Biochemist: What is the target, and where does the binder sit?

Structural biologist: It is a Cryobacterium tyrosine-protein phosphatase, possibly just one domain. A helical minibinder of 70 residues lies against a target helix with charged and aromatic side chains, and against nearby proline-containing loops. Every structure and change in binding here is computed, not measured.

Biochemist: The target sequence is: MTLLSVPGTYNVRAIGDIGSPWLLRAATLDAITEAGASVLARLKVALVLDLRDGGERGEVQHPIPVRHLPIFEAADAPPHVQPLTGTLEEIYETLIYTRAVQLTRAVAVIADATGPVLVHCAAGKDRTGLVVALTLLAAGADPDDVIADYALSTTEVRLFRRELADAALRELPLTEEEYEAALSLHLDSPADALRHVLAVLARFGGVQAYLVRAGLTVDQFHALRDRFAACLGPQPT

The starting binder is: MRELLRRQLRQQLHSLLEFRRYLQDPEGGGDFREDSPPYQAYQREKRRVMDVIKRKFGFTDEELERILRE

Predicted complex (target, then binder):
């Protein structure tokens, strides 16, 4: 996986050949420029899948169709805010249990798409990271490659969101230790957080069992496998 | 500042309620047995959230119950 330069967003990667990807991931597109939109057009992005809650969205600044599938939003929930405490392992485990339907619907949209899909949330690390990981695992990707792609988010998110995270946190009565832990929750994508997700999925019997229980069809599962296989060709040894 | 922290904790308390609803749904994989992995994960999360609320924000048990119902 190689970071792509797309003006007006960050944390951008493509799965497959850079000239012909089938799946992309990014941070928010709310500030995408005409030049950035042209890059996505050259990559033939057919659909943008926006995982944010309704209150997080800005105006669409590009001509690509958008599908909105919030991961956090529920009818009786308060607006989502970034957690201050806990670990990403704990947060992701909770989401795997309680958001299985929303995560699976996002994977299903990717499976059903007729061309390349760009998936994003705010920073492109947590909600996007989970959806991309589930999609790639279902498609038959090597788990080590899935973990490595997830972990790439740390560098870009720290670069582009560090000041925003500091501004949110410095007004809170946190010890230095609490501050650094909360900062890590905002900015980091540690490989061990995704390794824990794999362990949780194993409790369900693996990613296929997890997704099928939550409504992924056998045809959708096969479509993901076919797309991934066709895109990558023979695997290196 | 204190209001911002209460919003943070209210969201986490509602996340616990949703986790409890998940545990109550055996068709979705929920399992209230003491040794089940999802029950153990819920109990760890509950302990973490309740400890932070009591120590950092001075909420009484009555205030916590009210927040859980909102």
């Amino acid at each position: 996986m190689t970071l792509l330069s797309v003006p007006g967003t960050y944390n951008v990667r493509a799965i497959g050949d850079i000239g012909s990807p089938w799946l992309l991931r990014a941070a928010t597109l709310d500030a995408i420029t005409e030049a950035g939109a042209s890059v996505l057009a050259r990559l033939k992005v057919a659909l943008v899948l926006d995982l944010r809650d309704g209150g997080e969205r800005g105006e669409v600044q590009h001509p690509i169709p958008v599908r909105h599938l919030p991961i956090f939003e529920a009818a009786d929930a308060p607006p989502h805010v970034q957690p201050l405490t806990g670990t990403l392992e704990e947060i992701y485990e909770t989401l795997i249990y309680t958001r299985a339907v929303q995560l699976t619907r996002a994977v299903a949209v990717i499976a059903d798409a007729t061309g390349p899909v760009l998936v994003h949330c705010a920073a492109g690390k947590d909600r996007t990271g989970l959806v991309v990981a589930l999609t790639l695992l279902a498609a038959g990707a090597d788990p080590d490659d899935v973990i490595a792609d997830y972990a790439l988010s740390t560098t870009e998110v720290r670069l582009f969101r560090r000041e925003l995270a500091d501004a949110a946190l410095r007004e809170l009565p946190l010890t230095e230790e609490e501050y650094e832990a909360a900062l890590s929750l905002h900015l980091d994508s540690p490989a061990d957080a995704l390794r824990h997700v794999l362990a949780v999925l194993a409790r369900f019997g693996g990613v296929q069992a997890y997704l099928v229980r939550a409504g992924l069809t056998v045809d959708q599962f096969h479509a993901l496998r076919d797309r991934f296989a066709a895109c990558l060709g023979p695997q290196p040894t | 500042m204190r209001e911002l922290l209460r919003r943070q904790l209210r969201q986490q308390l509602h996340s616990l309620l949703e986790f409890r609803r998940y545990l109550q749904d055996p068709e979705g994989g929920g399992d209230f047995r003491e040794d089940s992995p999802p029950y153990q994960a819920y109990q760890r999360e509950k302990r973490r959230v309740m400890d932070v609320i009591k120590r950092k924000f001075g909420f009484t048990d009555e205030e916590l119950e009210r927040i859980l119902r909102e």

Take R to Y at binder position 48. Is that bad news for binding?

Structural biologist: R48, in the binder's second helix, hydrogen-bonds to target T85, packs against T85 and G86, and forms a salt bridge with E90. Yes, predicted binding suffers badly. No reliable pose emerges, probably because tyrosine cannot replace that charge and flexible reach.

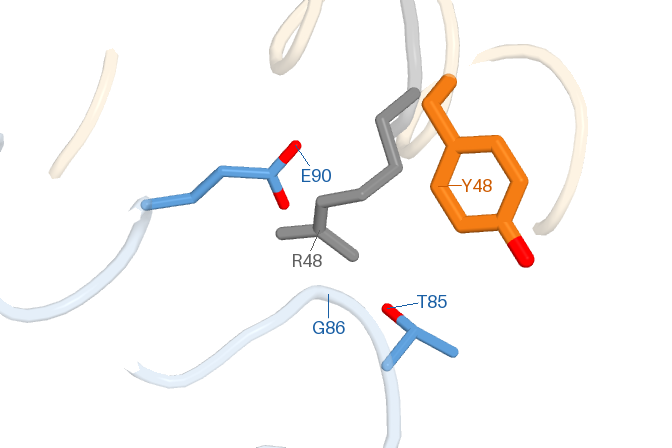
R to Y at position 48, overlaid on the earlier pose near T85, G86 and E90, with the old side chain gray, the new orange and target residues blue. Each close-up shows one of several predicted models, with close polar atoms joined by dashes; the description keeps to bonds found in a majority of the models.

Biochemist: Before I order E to D at position 18, does it hurt binding?

Structural biologist: E18, in the first helix, pairs with target R99 but lies near the similarly charged D76. The prediction is essentially neutral. Aspartate keeps the bridge and avoids D76, while binder M1 loses some packing. We keep the starting design.

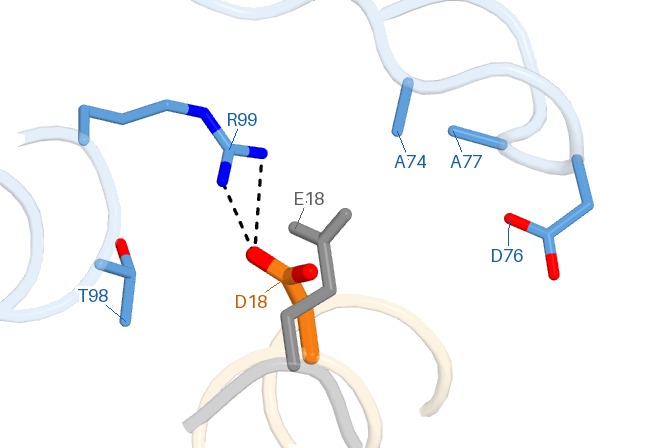
E to D at position 18, near target D76, T98 and R99.

Biochemist: Would A to E at position 41 compromise the hold?

Structural biologist: A41, in the second helix, rests against target E93. Yes, the modelled hold weakens severely. There is no dependable pose; presumably a larger, acidic side chain crowds and repels E93.

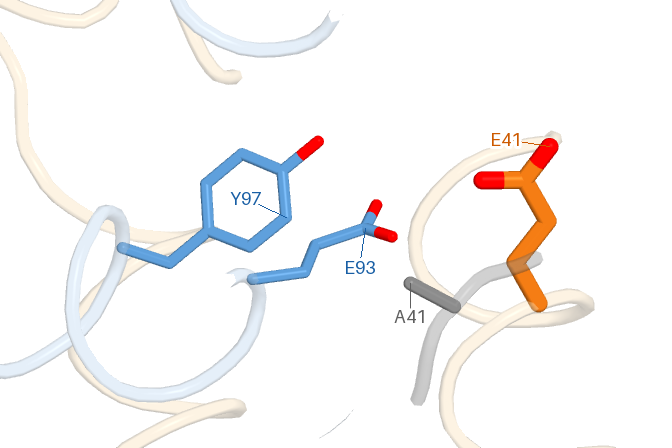
A to E at position 41, overlaid on the earlier pose near target E93 and Y97.

Biochemist: Is R to H at position 44 bad news?

Structural biologist: R44, a turn further along, forms a salt bridge with target E93. Yes, predicted binding falls sharply. The placement becomes uncertain, plausibly because histidine is shorter and mostly uncharged.

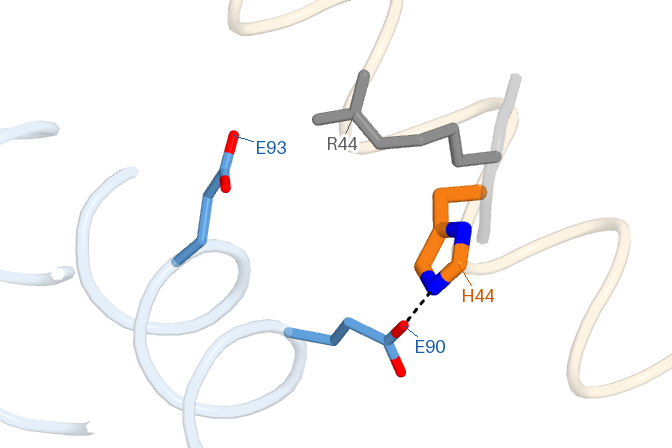
R to H at position 44, near target E90 and E93.

Biochemist: Would ordering K to A at position 56 cost me binding?

Structural biologist: K56, late in the second helix, pairs with target E178. No, computed binding hardly moves. Alanine makes no lasting contact, and small gains and losses appear elsewhere. That bridge seems dispensable, but we keep the starting design.

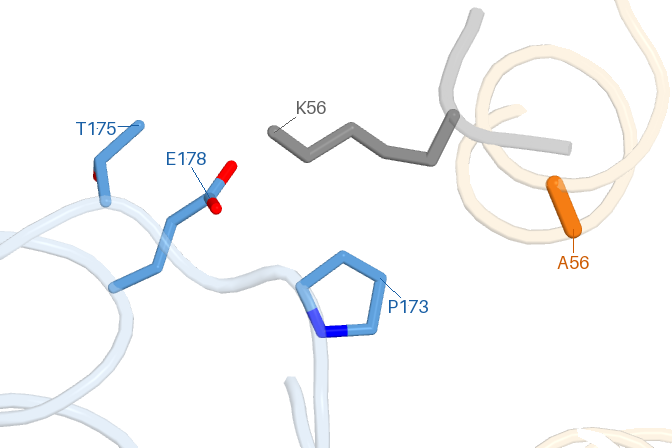
K to A at position 56, near target P173, T175 and E178.

Biochemist: Would E to D at position 45 loosen the hold?

Structural biologist: E45, in the second helix, sits near another acid, target E90. Yes, the hold is predicted to weaken greatly. No trustworthy pose remains. The contacts don't explain this, though aspartate is less favorable in helices.

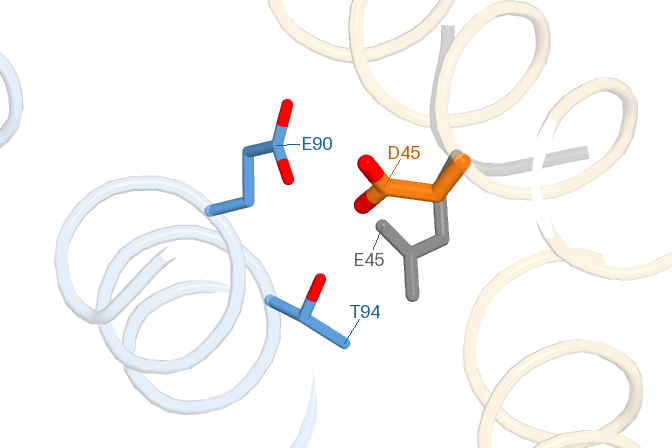
E to D at position 45, overlaid on the earlier pose near target E90 and T94.

Biochemist: Does M to K at position 1 spell trouble?

Structural biologist: M1, at the binder's tip, packs against target E171, L172 and P173. No, the prediction is neutral. Lysine finds no steady partner, suggesting this terminal packing matters little. Methionine stays.

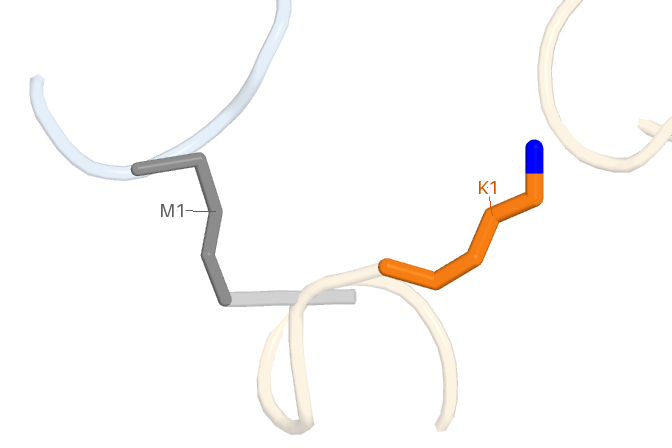
M to K at position 1, with the old binder overlaid on the new pose and no target residue close enough to draw.

Biochemist: Before S to E at position 15 goes on the order sheet, does it hurt?

Structural biologist: S15, in the first helix, only grazes target T94. No, it is predicted to help. Glutamate bridges to target R99, while binder E18 gives up that pairing and M1 and L5 lose contact with target L172. Position 15 may be better placed to meet R99. This becomes the best design so far.

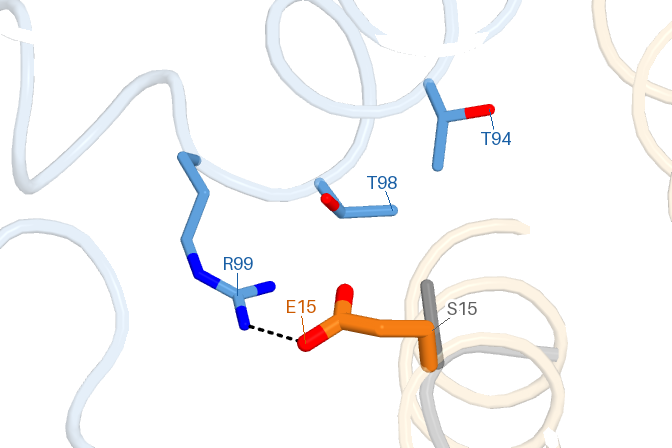
S to E at position 15, near target T94, T98 and R99.

Biochemist: Would Y to F at position 22 compromise that design's hold?

Structural biologist: Binder Y22 packs against target Y97. Yes, the computed loss is large. The pose is no longer reliable. Only a hydroxyl is removed, so it seems important, although the contacts don't reveal why.

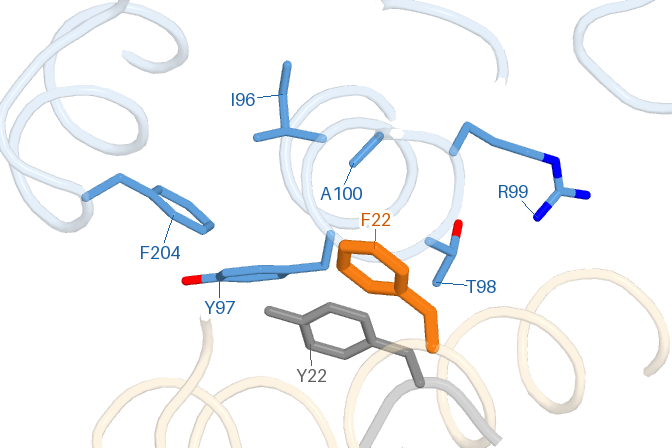
Y to F at position 22, overlaid on the earlier pose near target Y97, A100 and F204.

Biochemist: Is E to P at position 27, with P to D at position 38, bad news?

Structural biologist: E27, in a binder loop, brushes target R213, and P38, early in the second helix, packs against target Y97. Yes, predicted binding suffers heavily. No convincing pose forms. A stiffened loop or a charge against the aromatic ring could be responsible; we cannot separate them.

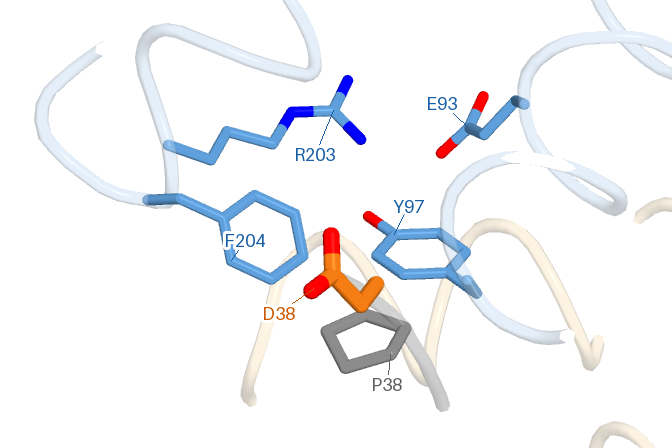
P to D at position 38, overlaid on the earlier pose near target E93, Y97 and R203.

Biochemist: If I order P to K at position 37, does binding suffer?

Structural biologist: P37, near the start of the second helix, packs against target R203. Yes, the prediction is far worse. The docking becomes uncertain, perhaps because lysine faces another positive charge and lacks proline's rigidity.

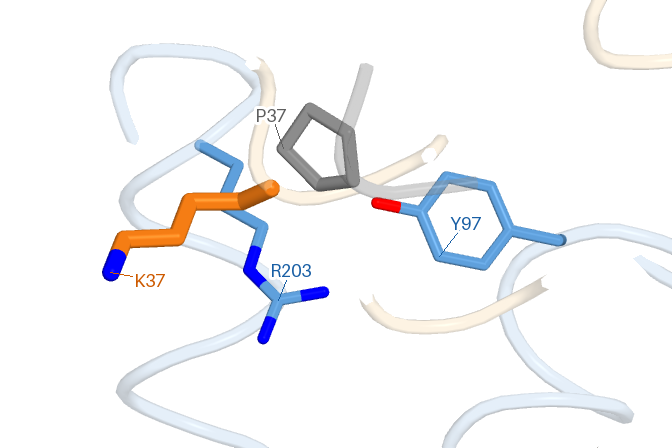
P to K at position 37, near target Y97 and R203.

Biochemist: Would Q to S at position 11 weaken the hold?

Structural biologist: Q11, in the first helix, lies against target H80 and V81. No, the modelled hold tightens. Serine keeps those contacts and hydrogen-bonds to the V81 backbone, while binder E15 now touches H80. A short polar side chain may fit this loop more snugly. This variant is now the best design so far.

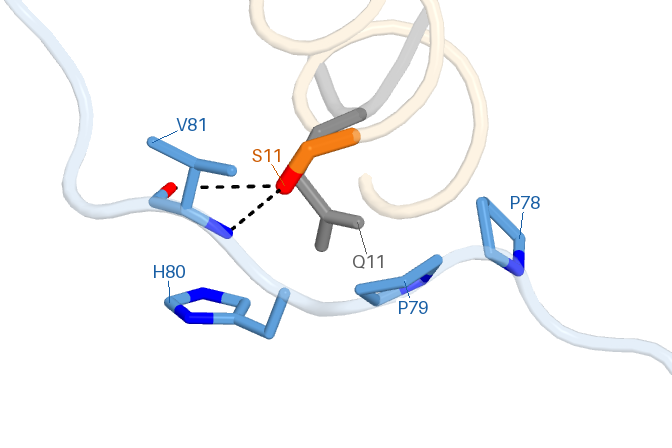
Q to S at position 11, near target P79, H80 and V81.

Biochemist: Is F to L at position 19, with Y to F at position 22, bad news?

Structural biologist: Binder F19 packs against target T94, Y97 and T98, and Y22 against Y97. Yes, predicted binding drops steeply. The binder adopts another pose, with L19 touching only T98, and F22 meeting target A100, F204, Y210, R213 and A214. The substitution at 22 is the likelier culprit, since it was damaging alone.

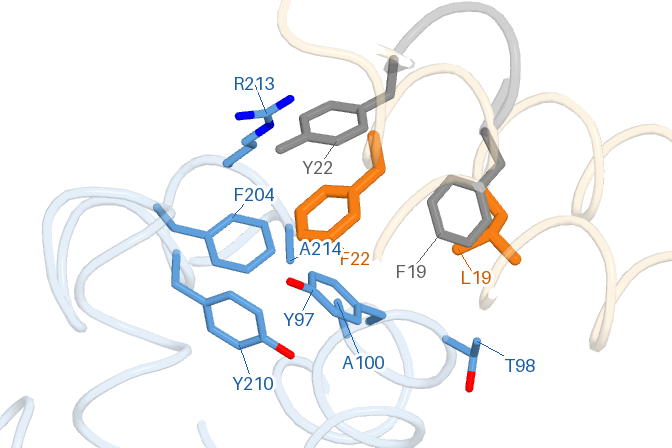
F to L at position 19 and Y to F at position 22, with the old binder overlaid on the new pose near target Y97, T98, F204 and R213.

Biochemist: Before I order F to L at position 19 with K to L at position 56, do they hurt?

Structural biologist: F19 rests on target T94, Y97 and T98, and K56 pairs with E178. No, together they improve predicted binding. L19 keeps the same partners, while L56 has no stable contact. Binder E15 gains a hydrogen bond to H80, A41 reaches Y97 and R44 packs against E90, though R48 loses some contact with T85. Leucine at 19 may let the helices settle differently, but neither substitution is isolated. Both enter the best design so far.

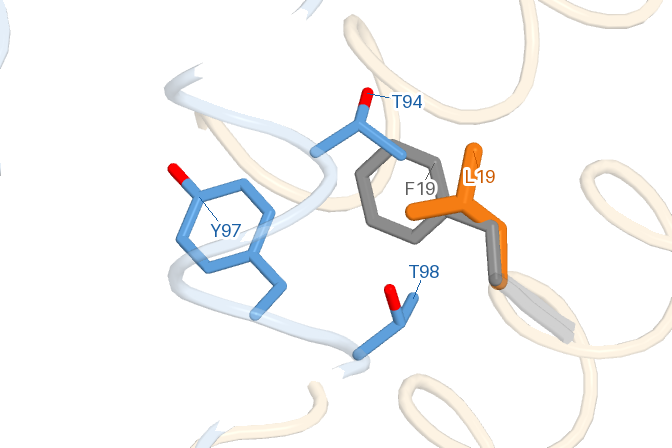
F to L at position 19, near target T94, Y97 and T98.

Biochemist: Would E to P at position 18 compromise the hold?

Structural biologist: E18 now packs against target T98. Yes, the expected hold is much weaker. No credible pose appears, probably because proline disrupts the first helix.

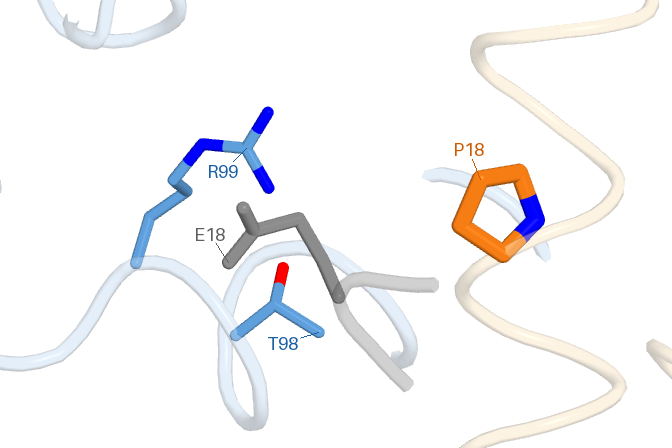
E to P at position 18, overlaid on the earlier pose near target T98 and R99.

Biochemist: Is R to E at position 48 bad news?

Structural biologist: R48 now touches target P83, hydrogen-bonds to the T85 backbone and pairs with E90. Yes, computed binding suffers greatly. The pose is unresolved; reversing the charge presumably turns attraction to E90 into repulsion.

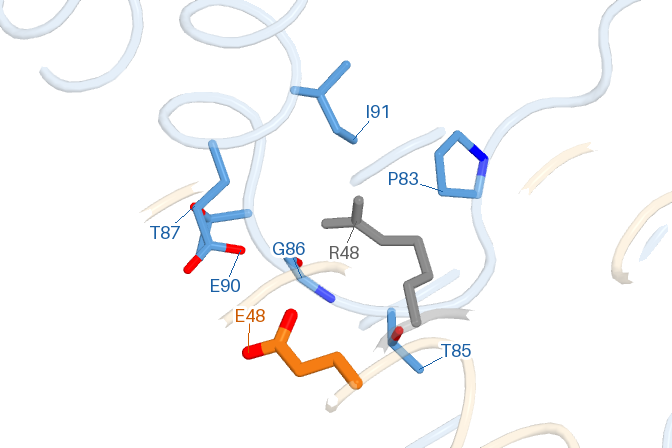
R to E at position 48, overlaid on the earlier pose near target P83, T85 and E90.

Biochemist: Would ordering R to Y at position 10, with R to M at position 48, cost me binding?

Structural biologist: R10, in the first helix, packs against target P78, and R48 meets P83, T85 and E90. Yes, the predicted cost is large. Again there is no dependable pose. Losing arginine's charge at 48 would fit the other variants there, but position 10 may contribute.

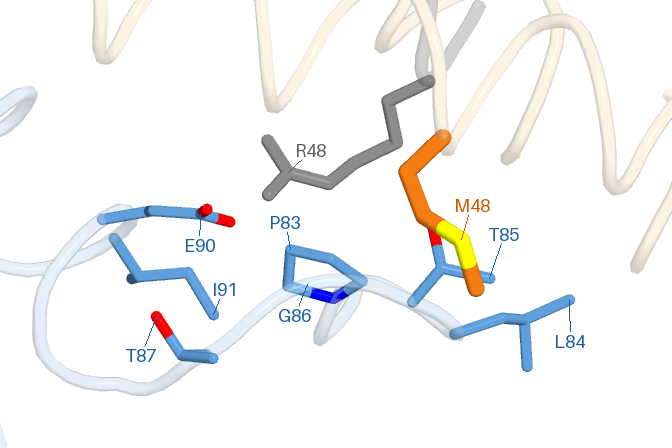
R to M at position 48, overlaid on the earlier pose near target P83, T85 and E90.

Biochemist: Which design comes out best overall?

Structural biologist: The one with S11, E15, L19 and L56. It is predicted to bind far better than the start, with a confidently modelled interface. Its sequence is: MRELLRRQLRSQLHELLELRRYLQDPEGGGDFREDSPPYQAYQREKRRVMDVIKRLFGFTDEELERILRE

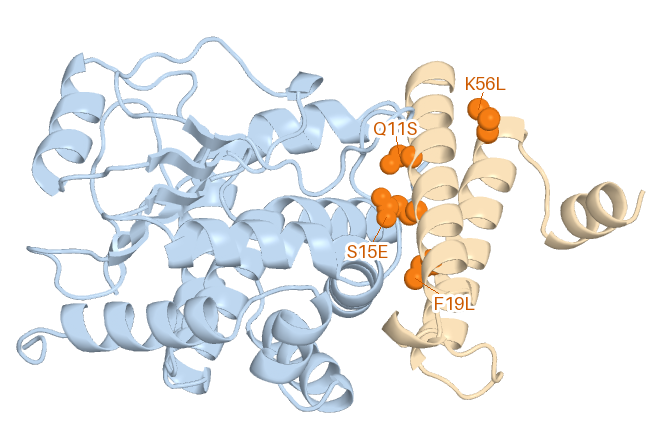
The final complex, with the target pale blue, the binder pale orange and side chains that differ from the start as orange spheres.

Biochemist: So what does this target want from a binder?

Structural biologist: The predictions favor arginines at binder positions 44 and 48, facing target E90 and E93, with R48 also reaching the T85 backbone. They favor glutamate at 15 for target R99 and H80, and a small hydrogen-bonding residue at 11 for the V81 backbone. Around target Y97 they favor hydrophobic packing from leucine at 19, tyrosine at 22, proline at 38 and alanine at 41, with proline at 37 against R203.

Positions 1 and 56 appear tolerant. The predictions argue against acids at 41 or 48, aspartate at 45, lysine at 37, proline within the first helix, and removing the hydroxyl at 22.